Mutating a minibinder against an actinomycete monooxygenase

The target is an antibiotic biosynthesis monooxygenase from Actinomycetes, or possibly one domain of it. The site of interest combines a helical stretch with a strand near the C-terminus, and presents a mixture of aromatic, aliphatic and charged side chains.

Target sequence: MSTLTLNVRFTAKPGREAELRDLLQGMIEPTLAESGCIRYELYLHPTDPSRMVLLEEWADADALDAHFRTPHLRALATAFQEVLVEPFQLRRFTEIE

The starting minibinder, 63 residues long: GYEKVVILFPPDEGSDEVVVAIIFFYKDGTARVYMFPVPKKSISPEDYKKTDDPELAEKLLNQ

Modelled complex:
């Protein structure tokens, strides 16, 4: 049985760190309520307040696709454009071999 | 450069704008995700079929 584990990286523009943090914190509860969401955790960089990571785990690719179509993620599109220095980045973790 | 692009169009909600997601996949296993509103009328019926088309991705990003 194979799930999708993602590291999703966000970098805030100078002075927009609190806004980005609040946006990402607001995603947690609605995203965990999605049927295919196994893990959705926000981590802050200990010395660089602009850098934040979501550690995500999804049941399968269909669950992740559904997540990208949700109203709660879609509603953040304009805010992400305003507060991020660059598009957010995903890295999928695969089995070690 | 990226090795693959995916364009996600949301369901039609009757709004004048739709929020598209464009995902660029790279050889090192990372992806970059752009999410932004686009005027619905700027998306032709043919565009909805081009979910892996680099030229459409660039067109949408440059609007």
């Amino acid at each position: 049985m194979s799930t999708l584990t993602l590291n999703v990286r966000f970098t805030a523009k100078p002075g927009r760190e609190a806004e980005l943090r609040d946006l990402l914190q607001g995603m947690i509860e609605p995203t965990l309520a999605e049927s295919g969401c196994i893990r959705y955790e926000l981590y802050l960089h200990p010395t660089d307040p602009s850098r934040m990571v979501l550690l995500e785990e999804w049941a399968d690719a269909d669950a992740l696709d559904a997540h990208f179509r949700t109203p709660h993620l879609r509603a953040l599109a304009t805010a992400f454009q305003e507060v991020l220095v660059e598009p957010f980045q995903l890295r999928r973790f695969t089995e070690i071999e | 450069g990226y090795e693959k692009v995916v364009i996600l169009f949301p369901p039609d909600e009757g709004s004048d704008e739709v929020v598209v997601a464009i995902i660029f996949f790279y050889k090192d296993g990372t992806a970059r995700v752009y999410m932004f509103p686009v005027p619905k009328k700027s998306i032709s019926p043919e565009d909805y079929k081009k979910t892996d088309d680099p030229e459409l991705a660039e067109k949408l990003l440059n609007q």

A structure prediction model supplies every structure and every effect on binding here, so all are computed and none measured. Each step mutates the working design, meaning the best so far, and is compared with it. Only improvements are carried forward. All the target residues mentioned are numbered 65 or above, and lower numbers belong to the binder.

We begin with A31L and P37I, both in the binder's third strand, which together produce looser predicted binding than the starting design. The model cannot place either version reliably on the target, so there are no contacts to explain the difference. Both mutations are set aside.

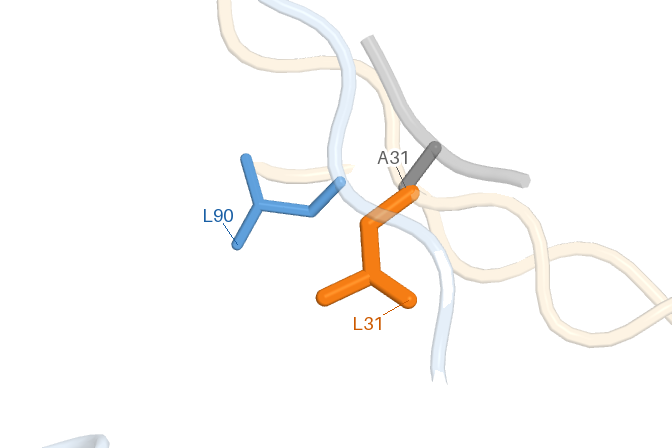
A31L beside target L90, with the old side chain in gray, the new one in orange and the target in blue, as in all the close-ups. Each close-up shows one of several predicted models, with close polar atoms joined by dashes; the description keeps to bonds found in a majority of the models.

Next is Y34M, also in the third strand, and its predicted binding is on par with the working design. The binder's placement is uncertain with either the aromatic ring or the flexible methionine, and Y34 stays.

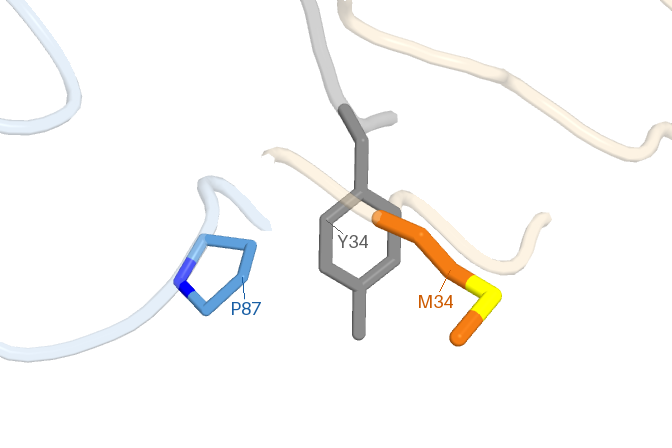
Y34M in the binder, shown with target P87.

By the model's reckoning, the V19I variant binds about as well as the working design. Adding a carbon to this second-strand side chain leaves the docking unresolved, and valine is retained.

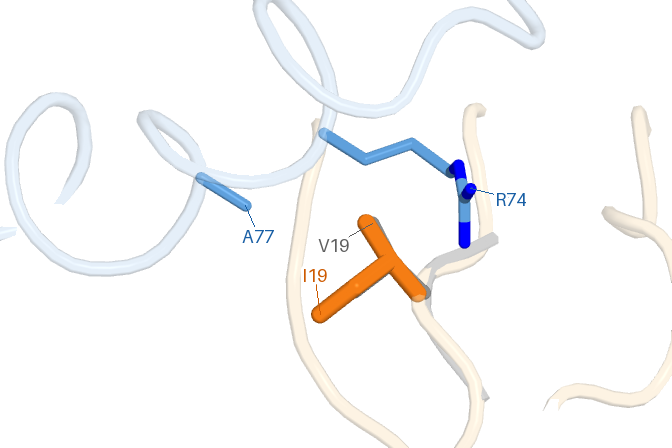
A close-up of V19I with target R74 and A77.

The calculations indicate that T30Y, in the third strand, is roughly neutral toward complex formation. Tyrosine offers much more surface than threonine, but neither gives a dependable picture of the complex, so T30 remains.

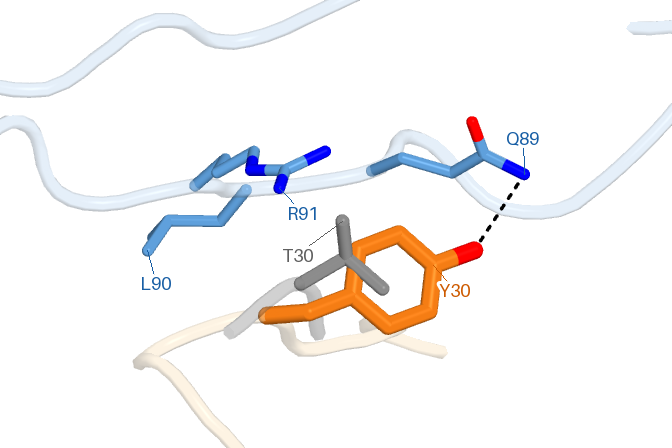
T30Y alongside target Q89, L90 and R91.

Introduced into the working design, V19L produces a predicted loss in binding. Valine and isoleucine branch at the beta carbon and generally suit strands better than leucine, which might be why V19I is tolerated and this mutation is not. Without a trustworthy complex, that remains a conjecture.

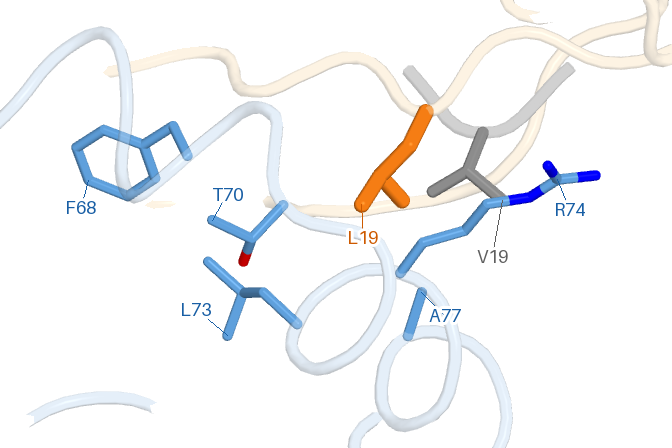
V19L with target F68, T70, L73, R74 and A77.

I23F, in the second strand, produces far tighter predicted binding than the working design. The binder now takes a well-defined position, with F23 against the target's helical F68. The larger aromatic side chain plausibly fills a hydrophobic space that isoleucine cannot reach across. I23F is carried forward.

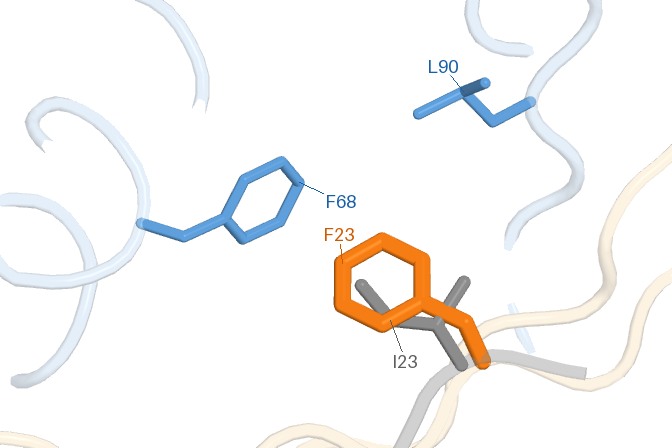
I23F in the binder, shown with target F68 and L90.

Then comes P10A in the first strand: likely a better binder than the working design, according to the model. Proline contacts target R74, while alanine contacts R69 as well. Nearby, binder D12 settles against R74 and takes over the salt bridge from binder E13, and binder M35 exchanges target F68 for F80. Removing the proline ring may let this segment relax against the arginines. P10A joins the working design.

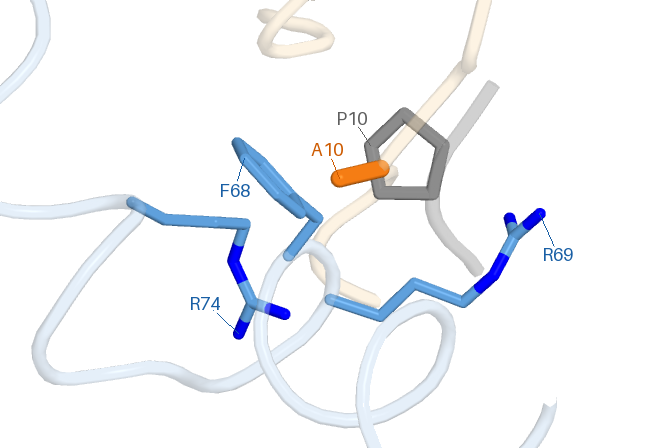
A close-up of P10A with target F68, R69 and R74.

By the model's reckoning, the P37K variant is a far weaker binder than the working design. The third-strand proline rests on target A77, and with lysine the binder can no longer be placed reliably. A long, charged side chain may be a poor substitute for a compact ring at this small nonpolar contact. P37 stays.

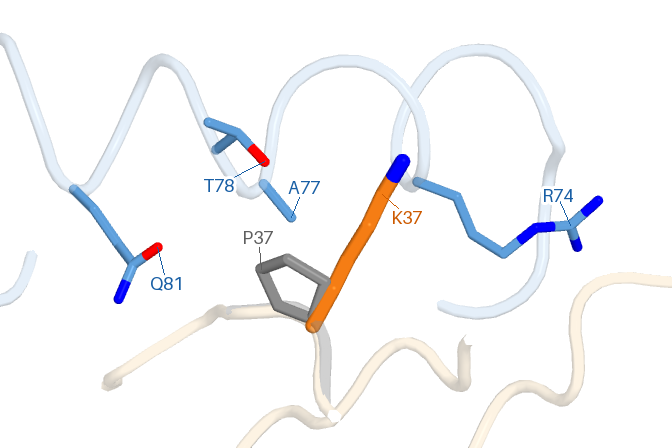
P37K, laid onto the working design's pose, with target R74, A77, T78 and Q81.

The calculations indicate that M35P strongly disfavors complex formation. From the third strand, M35 reaches into a hydrophobic pocket made of target L73, A77, F80 and F88. With proline there is no dependable docking. Proline is too short to replace methionine and lacks the backbone NH used in strand pairing, so it could both empty the pocket and distort the sheet.

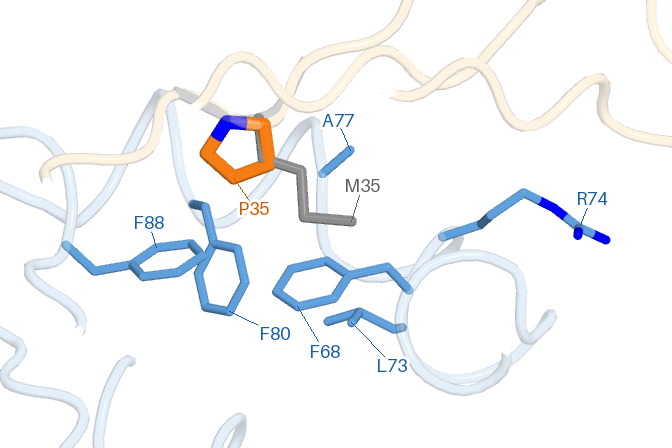
M35P, superimposed on the working design's pose, with target F68, L73, R74, A77, F80 and F88.

Introduced together into the working design, L8M and F23V produce a large predicted loss in binding. In the first strand, L8 touches target F68 and R69, whereas methionine keeps only F68. At position 23, valine loses the contact with F68 and finds no lasting replacement. Given the I23F result, I suspect the missing ring, although this step does not separate the two mutations.

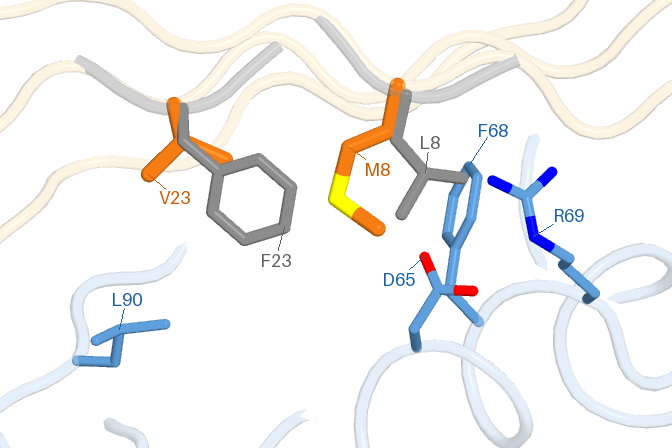
L8M and F23V with target D65, F68, R69 and L90.

L8I with F36S, compared with the working design, produces tighter predicted binding. I8 keeps target F68 and R69 and adds D65. In the third strand, F36 lies against target Q81, and serine replaces that packing with a hydrogen bond, a reasonable match for a polar amide. Binder A21 and M35 also gain contact with F68, and the M35 backbone hydrogen-bonds to Q81, while binder R32 and P37 release target P87 and A77, respectively. The binder seems to reseat against the helical surface. Neither mutation can be credited alone, and both are carried forward.

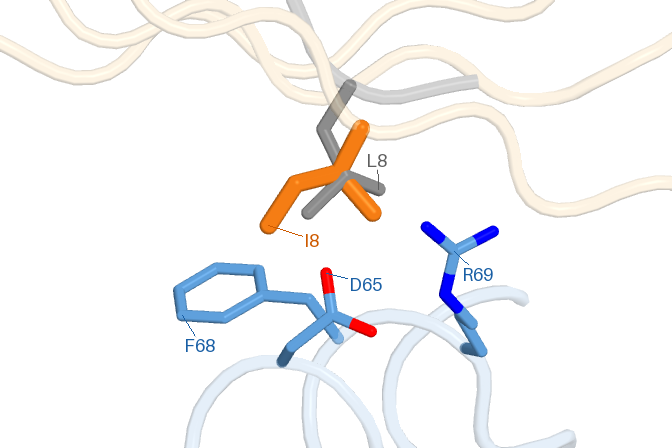
L8I alongside target D65, F68 and R69.

Next is F9Q in the first strand: in the model, likely a far poorer binder than the working design. Both residues make the same backbone hydrogen bond to target R69, and the visible loss is elsewhere, between binder V19 and target A77. That hardly explains so large an effect. Perhaps the phenylalanine supports the binder's own fold.

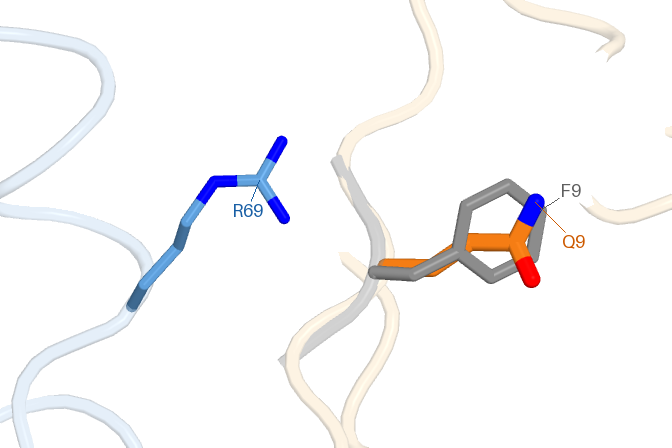
F9Q in the binder, shown with target R69.

By the model's reckoning, the M35F variant is a far weaker binder than the working design. Phenylalanine touches the same target residues as methionine, namely F68, L73, A77, F80 and F88. However, the backbone hydrogen bond to Q81 disappears, and binder A10 loses target R69. I infer that the rigid ring fits only by displacing the binder, whereas methionine can bend to suit the pocket.

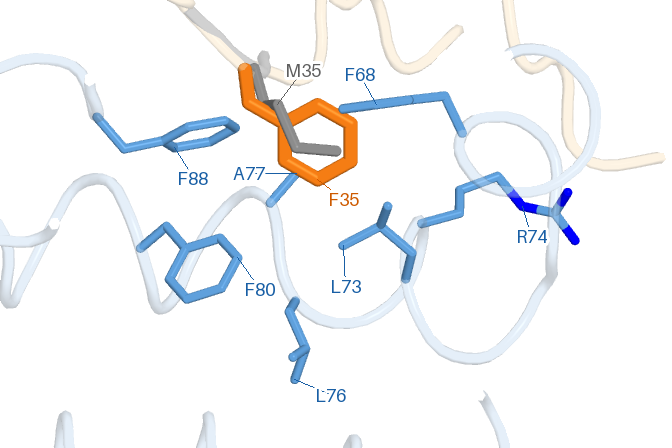
A close-up of M35F with target F68, L73, R74, L76, A77, F80 and F88.

The calculations indicate that I8V with P11Y strongly disfavors complex formation. In the working design, I8 lies against target D65, F68 and R69, and the backbone of loop residue P11 hydrogen-bonds to target R74. The variant has no reliable placement. Reduced packing at position 8 or a reshaped loop could each be responsible.

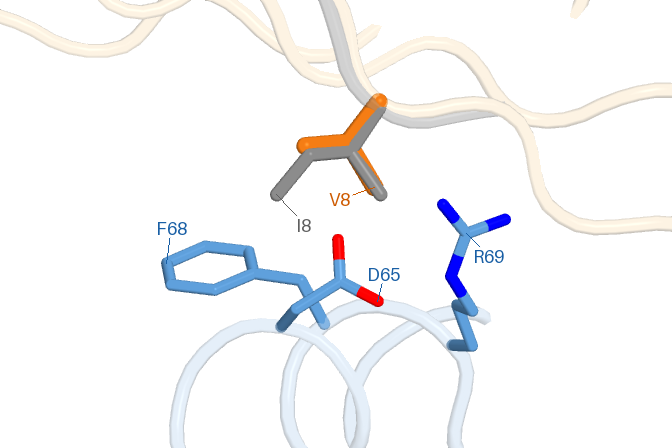
I8V, with the variant laid onto the working design's pose, beside target D65, F68 and R69.

Introduced together into the working design, P11V, V33M and M35Y produce a large predicted loss in binding. All alter interface residues: P11 bonds to target R74, third-strand V33 meets target F88 through both backbone pairing and packing, and M35 fills the hydrophobic pocket. Afterwards the docking is uncertain. The M35F result makes tyrosine a reasonable suspect, but the blame cannot be apportioned.

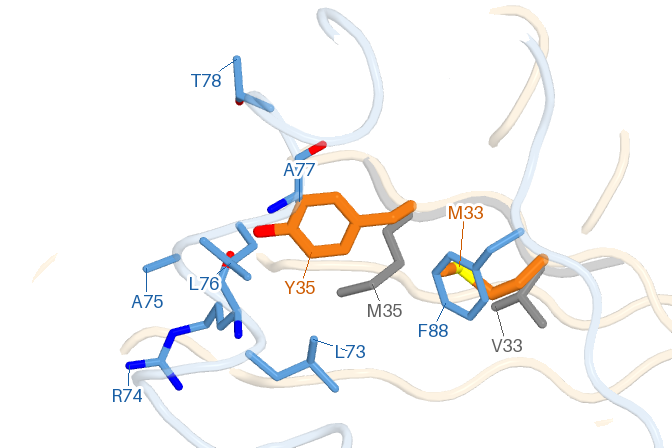
M35Y and V33M, superimposed on the working design's pose, with target L73 through T78 and F88.

F9Y, A10I and Y34H, compared with the working design, produce far looser predicted binding. Y9 keeps the backbone bond to target R69, H34 still rests on target P87, and I10 adds F68 to alanine's contacts with R69 and R74. Meanwhile, binder I8 and M35 lose F68, and M35 loses its bond to Q81. The bulkier residue at position 10 may crowd its neighbors off F68, though the other mutations could contribute.

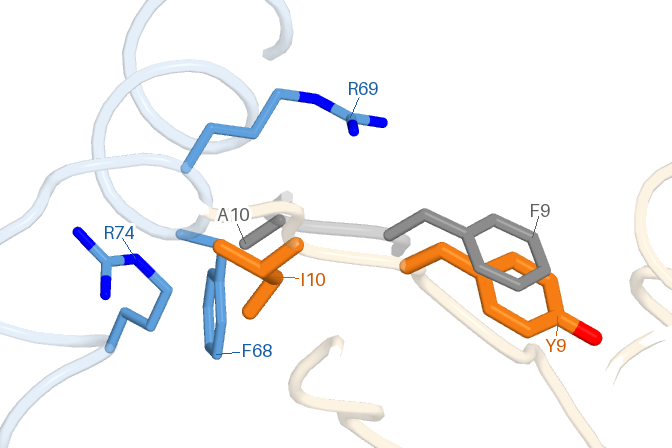
A10I and F9Y with target F68, R69 and R74.

Then come P11D, D12E and A21Y: by prediction, likely a far poorer binder than the working design. In the loop, D11 only grazes target R74 where proline made a backbone hydrogen bond, and E12 touches R74 without aspartate's salt bridge, so extra negative charge does not improve the pairing. In the second strand, Y21 keeps alanine's contact with target F68, hydrogen-bonds to its backbone and reaches L73. Yet binder I8 loses R69, and M35 loses both F68 and the Q81 bond. The disturbed loop and the bulky tyrosine are both plausible causes.

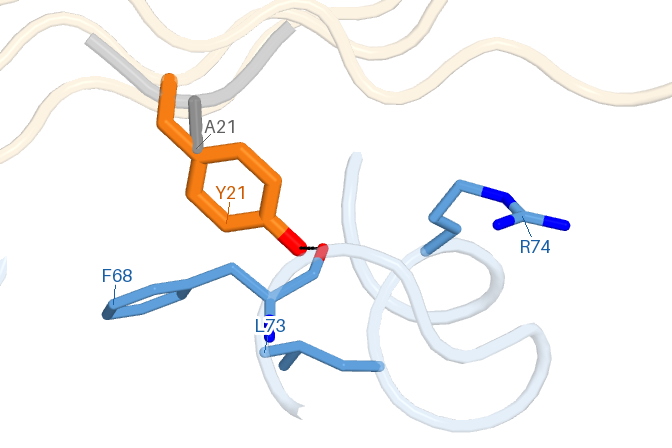
A21Y alongside target F68, L73 and R74.

By the model's reckoning, the A10Q variant is a far weaker binder than the working design. Glutamine keeps target R74, gives up R69, and lies against F68 with a hydrogen bond to its backbone. Binder A21 and M35 both lose F68. This echoes the variant containing A10I, now with a single mutation, and suggests that a large side chain here makes its contacts at the expense of more useful ones.

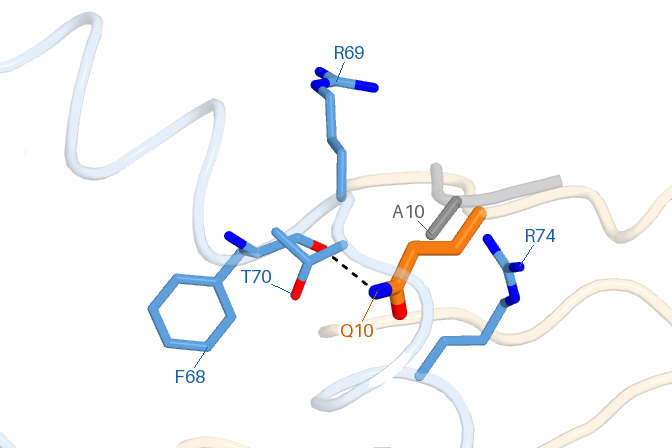
A10Q in the binder, shown with target F68, R69, T70 and R74.

The calculations indicate that V6K, S36K and D52I together favor complex formation. In the first strand, V6 has no persistent contact with the target, whereas K6 forms a salt bridge with D65. K36 gives up serine's hydrogen bond to target Q81 and only brushes A77 and Q81, and loop position 52 makes no regular target contact as either residue. Binder R32 regains target P87, while the backbone bonds from F9 to R69 and from M35 to Q81 are lost. The salt bridge is an attractive explanation, but no variant isolates it. All three mutations are kept.

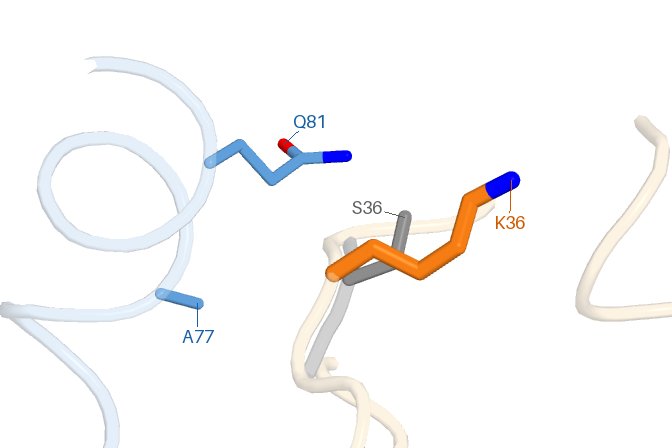
A close-up of S36K with target A77 and Q81.

That leaves the best design of the series, which carries V6K, L8I, P10A, I23F, F36K (by way of serine) and D52I. It has a confidently modelled interface and is predicted to bind far better than the starting design.

Final sequence: GYEKVKIIFAPDEGSDEVVVAIFFFYKDGTARVYMKPVPKKSISPEDYKKTIDPELAEKLLNQ

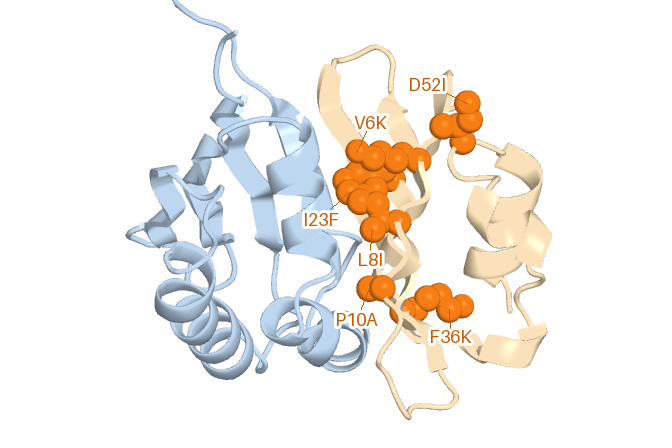
The whole final complex, with the target in pale blue, the binder in pale orange and the side chains that differ from the start as orange spheres.

What the predictions favor against this target is close hydrophobic packing around its F68 and the adjoining pocket of L73, A77, F80 and F88. The clearest preferences in the binder, each supported by single mutations, are an aromatic phenylalanine at 23, a flexible methionine at 35 and a small alanine at 10. Binder I8 and A21 complete the packing on F68, though they are tested only in combinations, and V19 lies against target R74 and A77. Alongside, the binder's third strand pairs with the target's strand, backbone to backbone, from A31 to L90 and from V33 to F88. Complementary charges border this core, with binder D12 at target R74 and binder K6 at target D65, and the improved designs accommodate a polar residue at 36.

The predictions argue for retaining binder F9 and P37, and more tentatively the P11 and D12 loop. They argue against proline or an aromatic ring at 35, a smaller aliphatic residue at 23, and added bulk at 10 or, less certainly, 21. Around target F68 especially, they disfavor a larger side chain that gains a contact of its own while pulling its neighbors away from theirs.